The starting design is a nanobody that sits against the C-terminal domain of an NfeD-like protein from Thermoprotei, using its framework as well as CDR2 and CDR3. All structures and binding effects described here are computed, and none has been measured.

Target sequence: MLAALFALAVYLASVSQPYYQLQSASYALAGLAALGAVAVAYLGYKVRQALRRRPADYKSQLIGAVGSAKTDIRPGQPGVVYVAGEEWTAVSDEEIKRGEEVAVVEVEGLTVKVKKVKSS

Starting nanobody: QVQLQESGGGLVQPGGSLRLSCAASGSNFRNYDMGWYRQPPGKQREWVATITTSGDAIYADSVKGRFAISRDNAKNTVYLQMNDLKPEDTAVYYCNAKRGNLVSWGQGTQVTVSS

Modelled complex:
């Protein structure tokens, strides 16, 4: 009984060999398509994440950064600071002399608001 | 180039205190200005405090008087002592190292202030 069922299964597999080969190719193509879809989804996720992770924006490099005043700065009288490797127009609520260390506390457009590092 | 790892985050009740540490690996720690930033849930990352290479500290107005930044160049570590914590201080806290245009960030540590 059991041997006969086994023999029948072997026979059906033998007769069905073109069908199995076609189904195997279909499964292989589906697998490649699935892997391709996962790869595309992953790359799309990583690209979207990179575009959102941080703007390559100057603000994240500036806020909290320390630099030096290149000119005097007074309330109502903007000056220039050197911060993060570049010069920036700077405003402050306090008087800052040329050469003093400053920290960027706010950024508006291309103007930075700074305060003295050493409190007075 | 430095690599940064924050620690010391956790859950604390309002009015409590917590001390964050940031261990730096790599060379020339003493030449970096070190800072702490935080990102509250659903908000943009904001600056908290900076300590210069000479040890001078500057704070955001929202934390001035409550937080204290310090550094230990012998241990290549920067600290943030947070006192009188409020629910508004809940955020992921990031350590940052800046040297000219070189910037390094840590992975962040969660601080939650809730009763």
């Amino acid at each position: 009984m059991l041997a006969a069922l086994f023999a029948l299964a072997v026979y059906l597999a033998s007769v069905s060999q073109p069908y199995y080969q076609l189904q195997s190719a279909s499964y292989a193509l589906a697998g490649l398509a699935a892997l391709g879809a996962v790869a595309v989804a992953y790359l799309g996720y990583k690209v979207r994440q990179a575009l959102r992770r941080r703007p390559a924006d100057y603000k994240s490099q500036l806020i909290g950064a320390v630099g030096s005043a290149k000119t005097d700065i007074r309330p109502g009288q903007p000056g220039v600071v050197y911060v993060a490797g570049e010069e920036w127009t700077a405003v402050s609520d306090e008087e800052i002399k040329r050469g003093e260390e400053v920290a960027v506390v706010e950024v508006e457009g291309l103007t930075v608001k700074v305060k003295k590092v050493k409190s007075s | 180039q430095v690599q940064l790892q924050e620690s010391g985050g956790g859950l604390v009740q309002p009015g409590g205190s917590l001390r964050l540490s940031c261990a730096a690996s790599g060379s020339n720690f003493r030449n970096y200005d070190m800072g702490w930033y935080r990102q509250p849930p659903g908000k943009q990352r904001e600056w908290v405090a900076t300590i210069t290479t000479s040890g001078d500290a500057i704070y955001a107005d929202s934390v001035k008087g409550r937080f204290a930044i310090s550094r230990d160049n012998a241990k290549n570590t920067v600290y943030l002592q947070m006192n009188d914590l409020k629910p508004e201080d809940t955020a992921v806290y990031y350590c940052n190292a800046k040297r000219g245009n070189l910037v390094s960030w840590g992975q962040g540590t969660q601080v939650t202030v809730s009763s």

Numbering runs sequentially along each chain and follows no antibody scheme. The binder's Y37 and T50 hydrogen-bond to the target backbone at I63 and G64, while its W47 rests on target I63, G64 and V105. In CDR2, T52 lies against target V66, I58 against A103 and V117, and D56 against V117 and K118. Framework D61 forms a salt bridge with target K115, and K98 in CDR3 leans on target Q61 and A65.

The first mutant, D56G in the binder's CDR2, is inferior to the start by the score. The aspartate sits near the like charge of target E101, but it also packs against target V117 and K118, which glycine only grazes. In this setting the lost packing seems to outweigh any relief from repulsion.

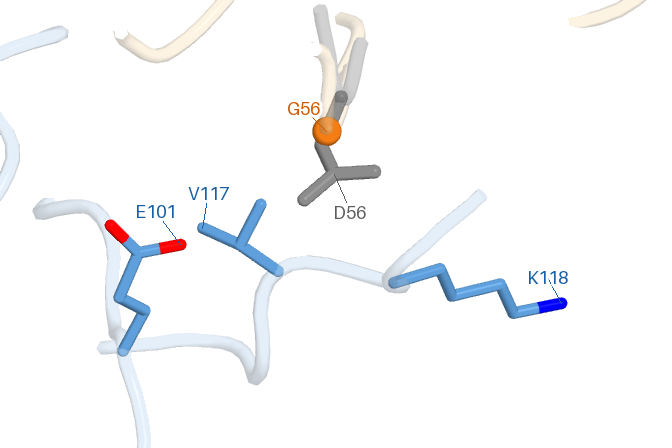
Binder change D56G, with the old side chain in gray, the new one in orange, and target E101, V117 and K118 in blue. Here and below, any dashes link polar atoms that lie close in one sampled model; the text goes by what most predictions agree on, which may be fewer bonds.

D33Y, in CDR1, is computed to be strongly unfavorable. The aspartate just brushes target V66, and with tyrosine the binder has no reliable placement. A lightly touching residue does not necessarily have room to grow, and the ring may be too bulky here.

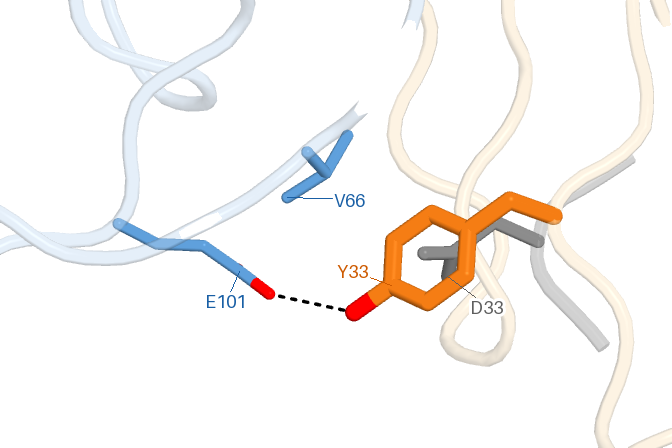
Binder change D33Y beside target V66 and E101.

V103Q, in CDR3, is superior by the score and becomes the working design. Valine hardly reaches target Q61, whereas glutamine packs against it and hydrogen-bonds to both S60 and Q61. Binder K98 also gains a hydrogen bond to the backbone of target S60. A longer, neutral polar side chain appears well matched to this helical patch.

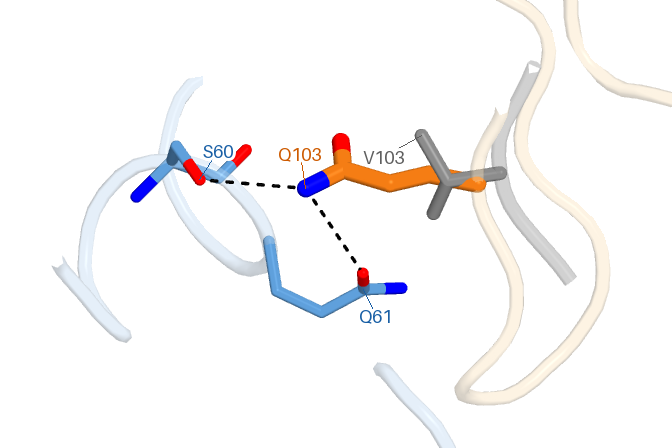
Binder change V103Q beside target S60 and Q61.

With L102G the score is essentially unchanged, and the working design keeps its leucine. This CDR3 residue hydrogen-bonds to target Q61 through its backbone, which glycine does equally well, so the side chain seems to contribute little.

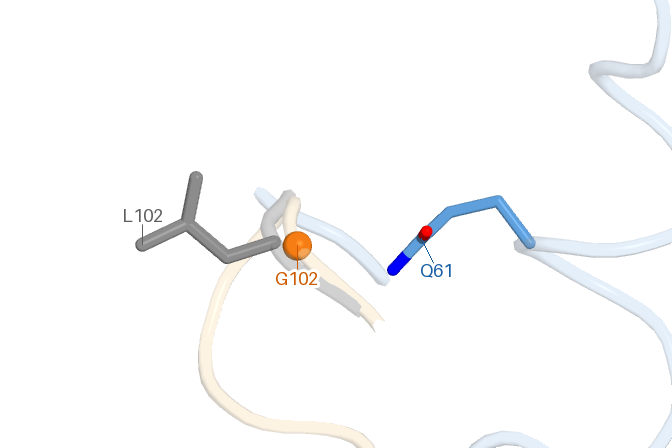
Binder change L102G beside target Q61.

Pairing S54R with A57F in CDR2 is computed to be neutral, and neither is kept. Arginine, like serine, only skims target E101 despite its opposite charge. Phenylalanine, replacing an alanine that grazes target V117, packs along K118, S119 and S120 and makes a backbone-to-backbone hydrogen bond with K118. However, binder D56 loses a salt bridge it makes with target K118 in the working design, so gains and losses may cancel.

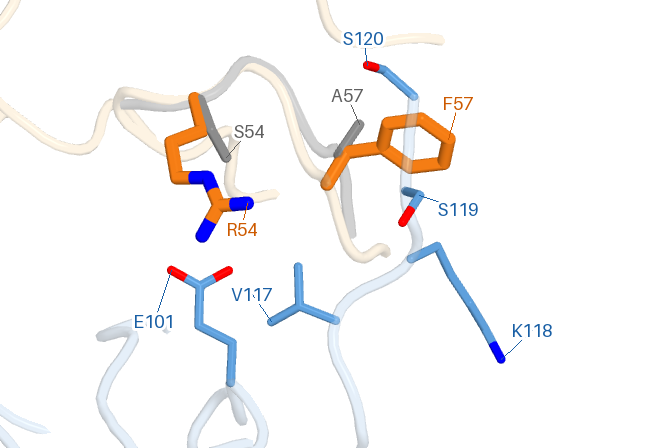
Binder changes A57F and S54R with target E101 and V117 through S120.

T50R, in CDR2, is far inferior by the score. Threonine hydrogen-bonds to the backbone of target G64, and the arginine mutant yields no trustworthy complex. Reaching a target backbone requires a close approach, which a long, charged side chain probably obstructs.

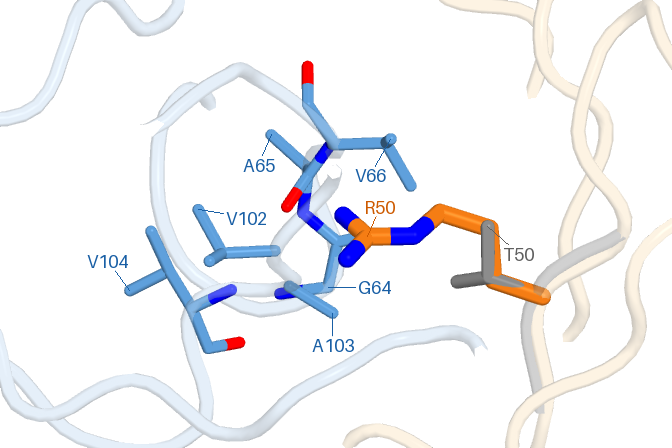
Binder change T50R, laid onto the earlier design's pose, near target G64, A65 and V66.

T50Y together with N101S is also computed to be strongly unfavorable. No dependable pose remains to show the fate of T50's bond to target G64 or of binder N101's backbone bond to target Q61. Tyrosine carries its hydroxyl much farther out than threonine, making it a plausible cause, though the two changes are not separated.

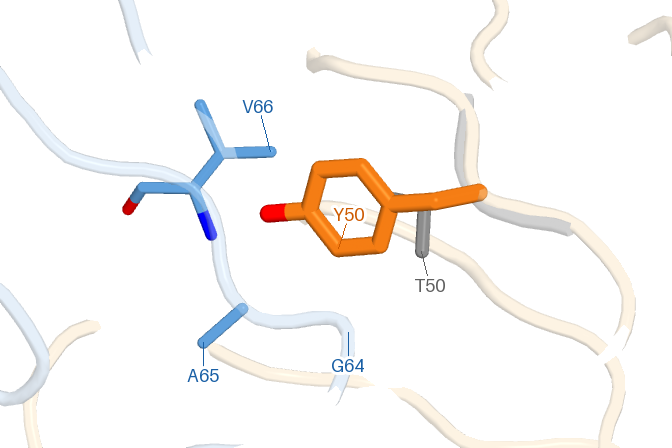
Binder change T50Y, overlaid on the earlier design's pose, with target G64, A65 and V66.

The mutant combining I58V in CDR2 with G100A in CDR3 is computed to be favorable, and both changes enter the working design. Valine covers target A103, K115 and V117 as isoleucine does, and alanine retains the backbone hydrogen bond to target Q61. Binder W47 shifts its packing from target I63 to K115, and D56 comes off target V117. These contacts do not clearly explain the gain or say which change supplies it.

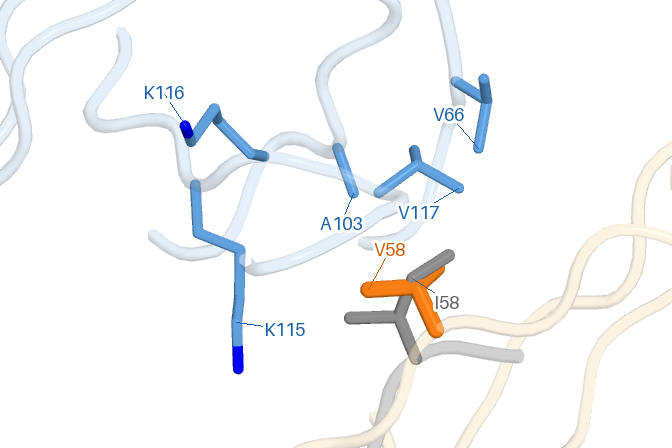
Binder change I58V with target V66, A103, K115 and V117.

Making T50I, D56L, K98T and A100G at once gives a far inferior score and no credible placement. The changes remove the side chains that bond to target G64 (from T50), K118 (from D56) and S60 (from K98). Isoleucine is branched like threonine but has no hydroxyl. Any of these losses could matter, and the blame cannot be divided.

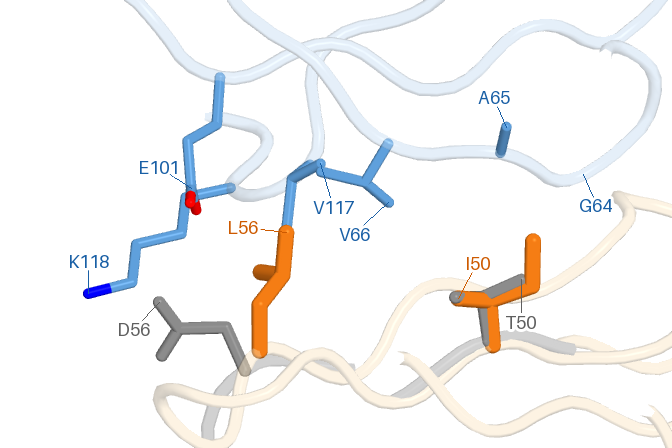
Binder changes D56L and T50I, placed on the earlier design's pose, with target G64, V66, E101 and K118.

Q103R is computed to be highly unfavorable. Arginine still packs on target Q61, but it trades glutamine's hydrogen bond to S60 for one to the Q61 backbone. Binder K98 loses its bond to target S60, and A100 and L102 lose theirs to target Q61. The longer side chain apparently pushes CDR3 out of register.

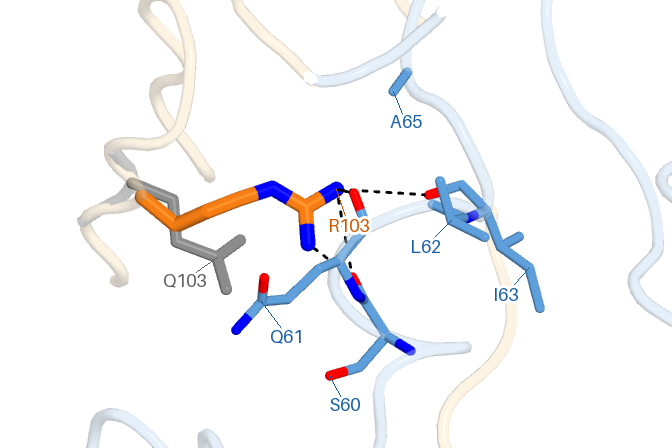
Binder change Q103R, with the old binder laid onto the new pose, beside target S60, Q61 and I63.

The charge reversal K98D is likewise much inferior by the score. Lysine stretches across target A65 and donates a hydrogen bond to the backbone of S60, while the aspartate mutant cannot be placed with confidence. Aspartate is short and cannot donate to a backbone carbonyl, which may explain the result.

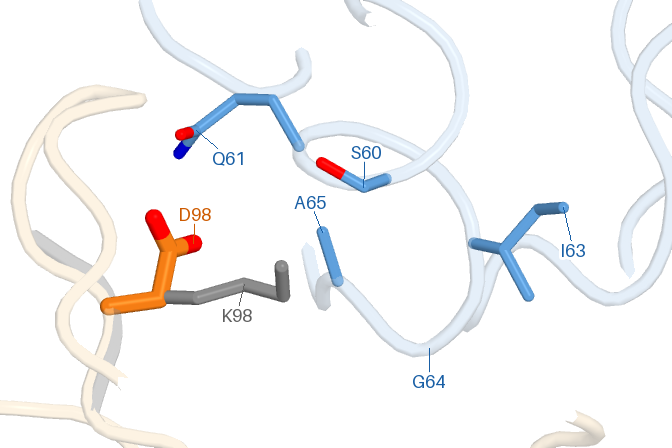
Binder change K98D, set on the earlier design's pose, with target S60, Q61 and A65.

For D33E with T50L, the computed effect is strongly unfavorable, again without a reliable pose. Glutamate lengthens a side chain that only brushes target V66. Leucine replaces a threonine that packs on V66 and bonds to target G64. Crowding and the missing hydroxyl are both possible causes.

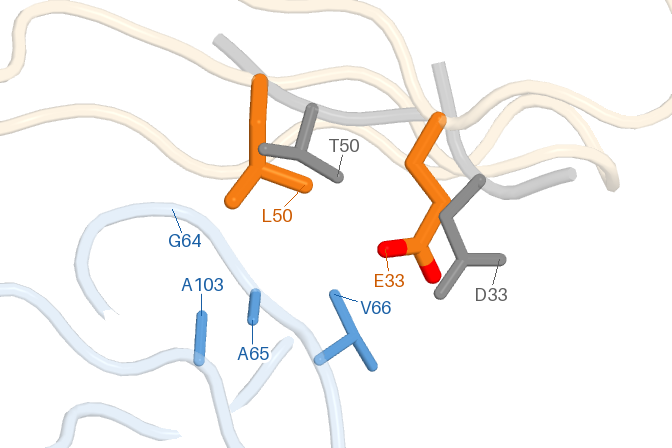
Binder changes T50L and D33E with target G64, A65, V66 and A103.

D56Y, K98Y, N101Y and Q103N together rank far inferior by the score, and the binding geometry is uncertain. Tyrosines replace the binder's salt-bridge partner for target K118, its lysine at target S60, and an asparagine lightly touching target Q61 and A84. Asparagine at binder position 103 keeps the amide but shortens its reach. No single change can be held responsible.

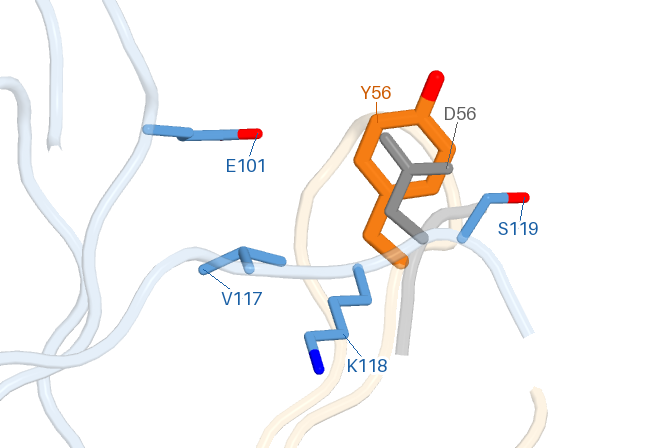
Binder change D56Y with target E101, V117, K118 and S119.

Q103T alone is computed to be very unfavorable. Threonine loses the hydrogen bond to target S60 and scarcely touches Q61. The backbone bonds from binder A100 and L102 to target Q61 also disappear, although W47 regains its packing on target I63. With valine, arginine and threonine all faring worse, glutamine seems to offer the appropriate length as well as polarity.

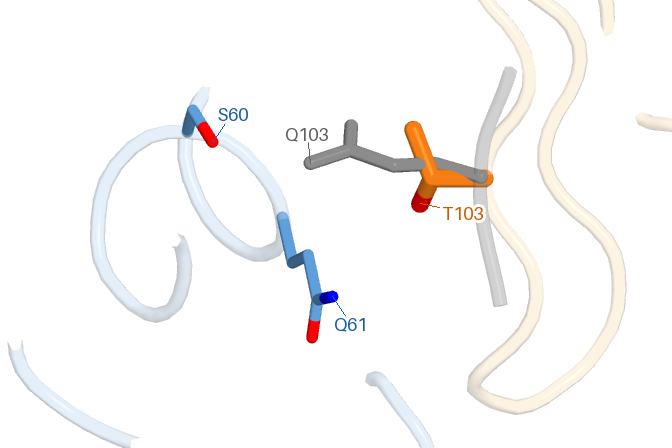
Binder change Q103T beside target S60 and Q61.

The mutant carrying T52A, D56G, A57T and N101I is superior by the score, and all four pass into the working design. Alanine keeps the packing on target V66, and isoleucine, like asparagine, only grazes target Q61 and A84. Glycine gives up the salt bridge to target K118 but removes a negative charge near target E101, to which binder S54 now hydrogen-bonds. T57 pairs its backbone with that of target K118, D33 settles on target V66, and W47 keeps to target I63 while leaving K115.

CDR2 may be lying closer along the target, although no one change can take the credit. Since D56G alone is inferior in the starting design, its effect may depend on its neighbors.

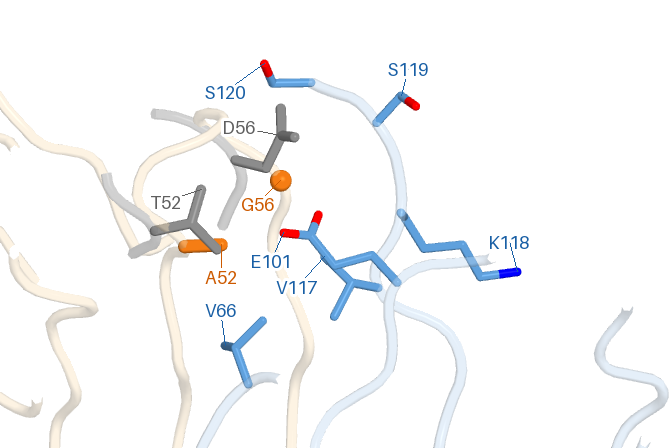
Binder changes D56G and T52A with target V66, E101, V117 and K118.

Combining D33N, A100G, I101P and L102S leaves the score about level, so the working design stays. Asparagine, close to aspartate in size, still packs on target V66. Binder positions 100 and 102 keep their backbone hydrogen bonds to target Q61, and proline adds one where isoleucine barely makes contact. This stretch seems to tolerate varied side chains because it engages the target through its main chain.

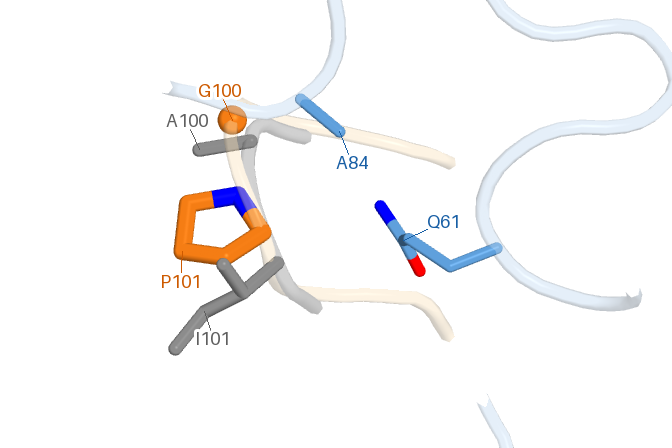
Binder changes A100G and I101P with target Q61 and A84.

The best design overall carries T52A, D56G, A57T, I58V, G100A, N101I and V103Q. It is far superior to the start by the score, and its interface is predicted with confidence.

Final nanobody: QVQLQESGGGLVQPGGSLRLSCAASGSNFRNYDMGWYRQPPGKQREWVATIATSGGTVYADSVKGRFAISRDNAKNTVYLQMNDLKPEDTAVYYCNAKRAILQSWGQGTQVTVSS

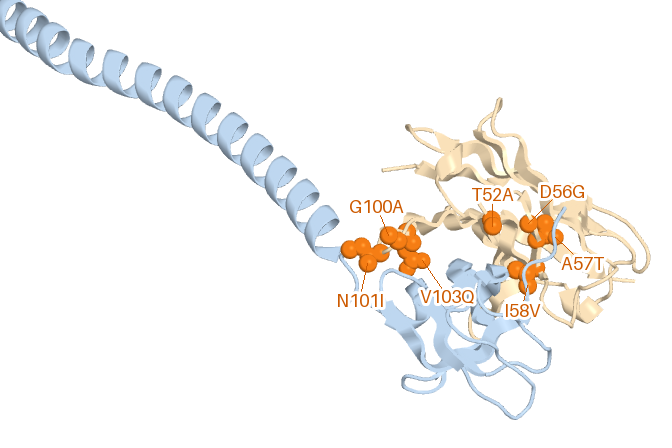
The whole final complex, with the target in pale blue, the binder in pale orange, and side chains that differ from the start as orange spheres.

Against this target, the predictions favor precise hydrogen bonding along the segment from S60 to G64. The binder is best served by glutamine at 103 and lysine at 98 facing target S60 and Q61, and by the small hydroxyl-bearing T50 at target G64. Binder Y37 and W47 over target I63, and D61 paired with target K115, persist in the final model, though none is tested by a change.

Elsewhere the predictions favor compact side chains: aspartate or asparagine at binder position 33 and alanine at 52 against target V66, and valine at 58 against target A103, K115 and V117. In the best model, the surrounding CDR2 backbone bonds to target K115, K118 and S120, with S54 reaching target E101. Binder positions 100 to 102 allow more freedom, provided their backbone still meets target Q61. The changes to avoid are bulk at binder positions 33 and 50, a negative charge at 98, and a side chain longer or shorter than glutamine at 103.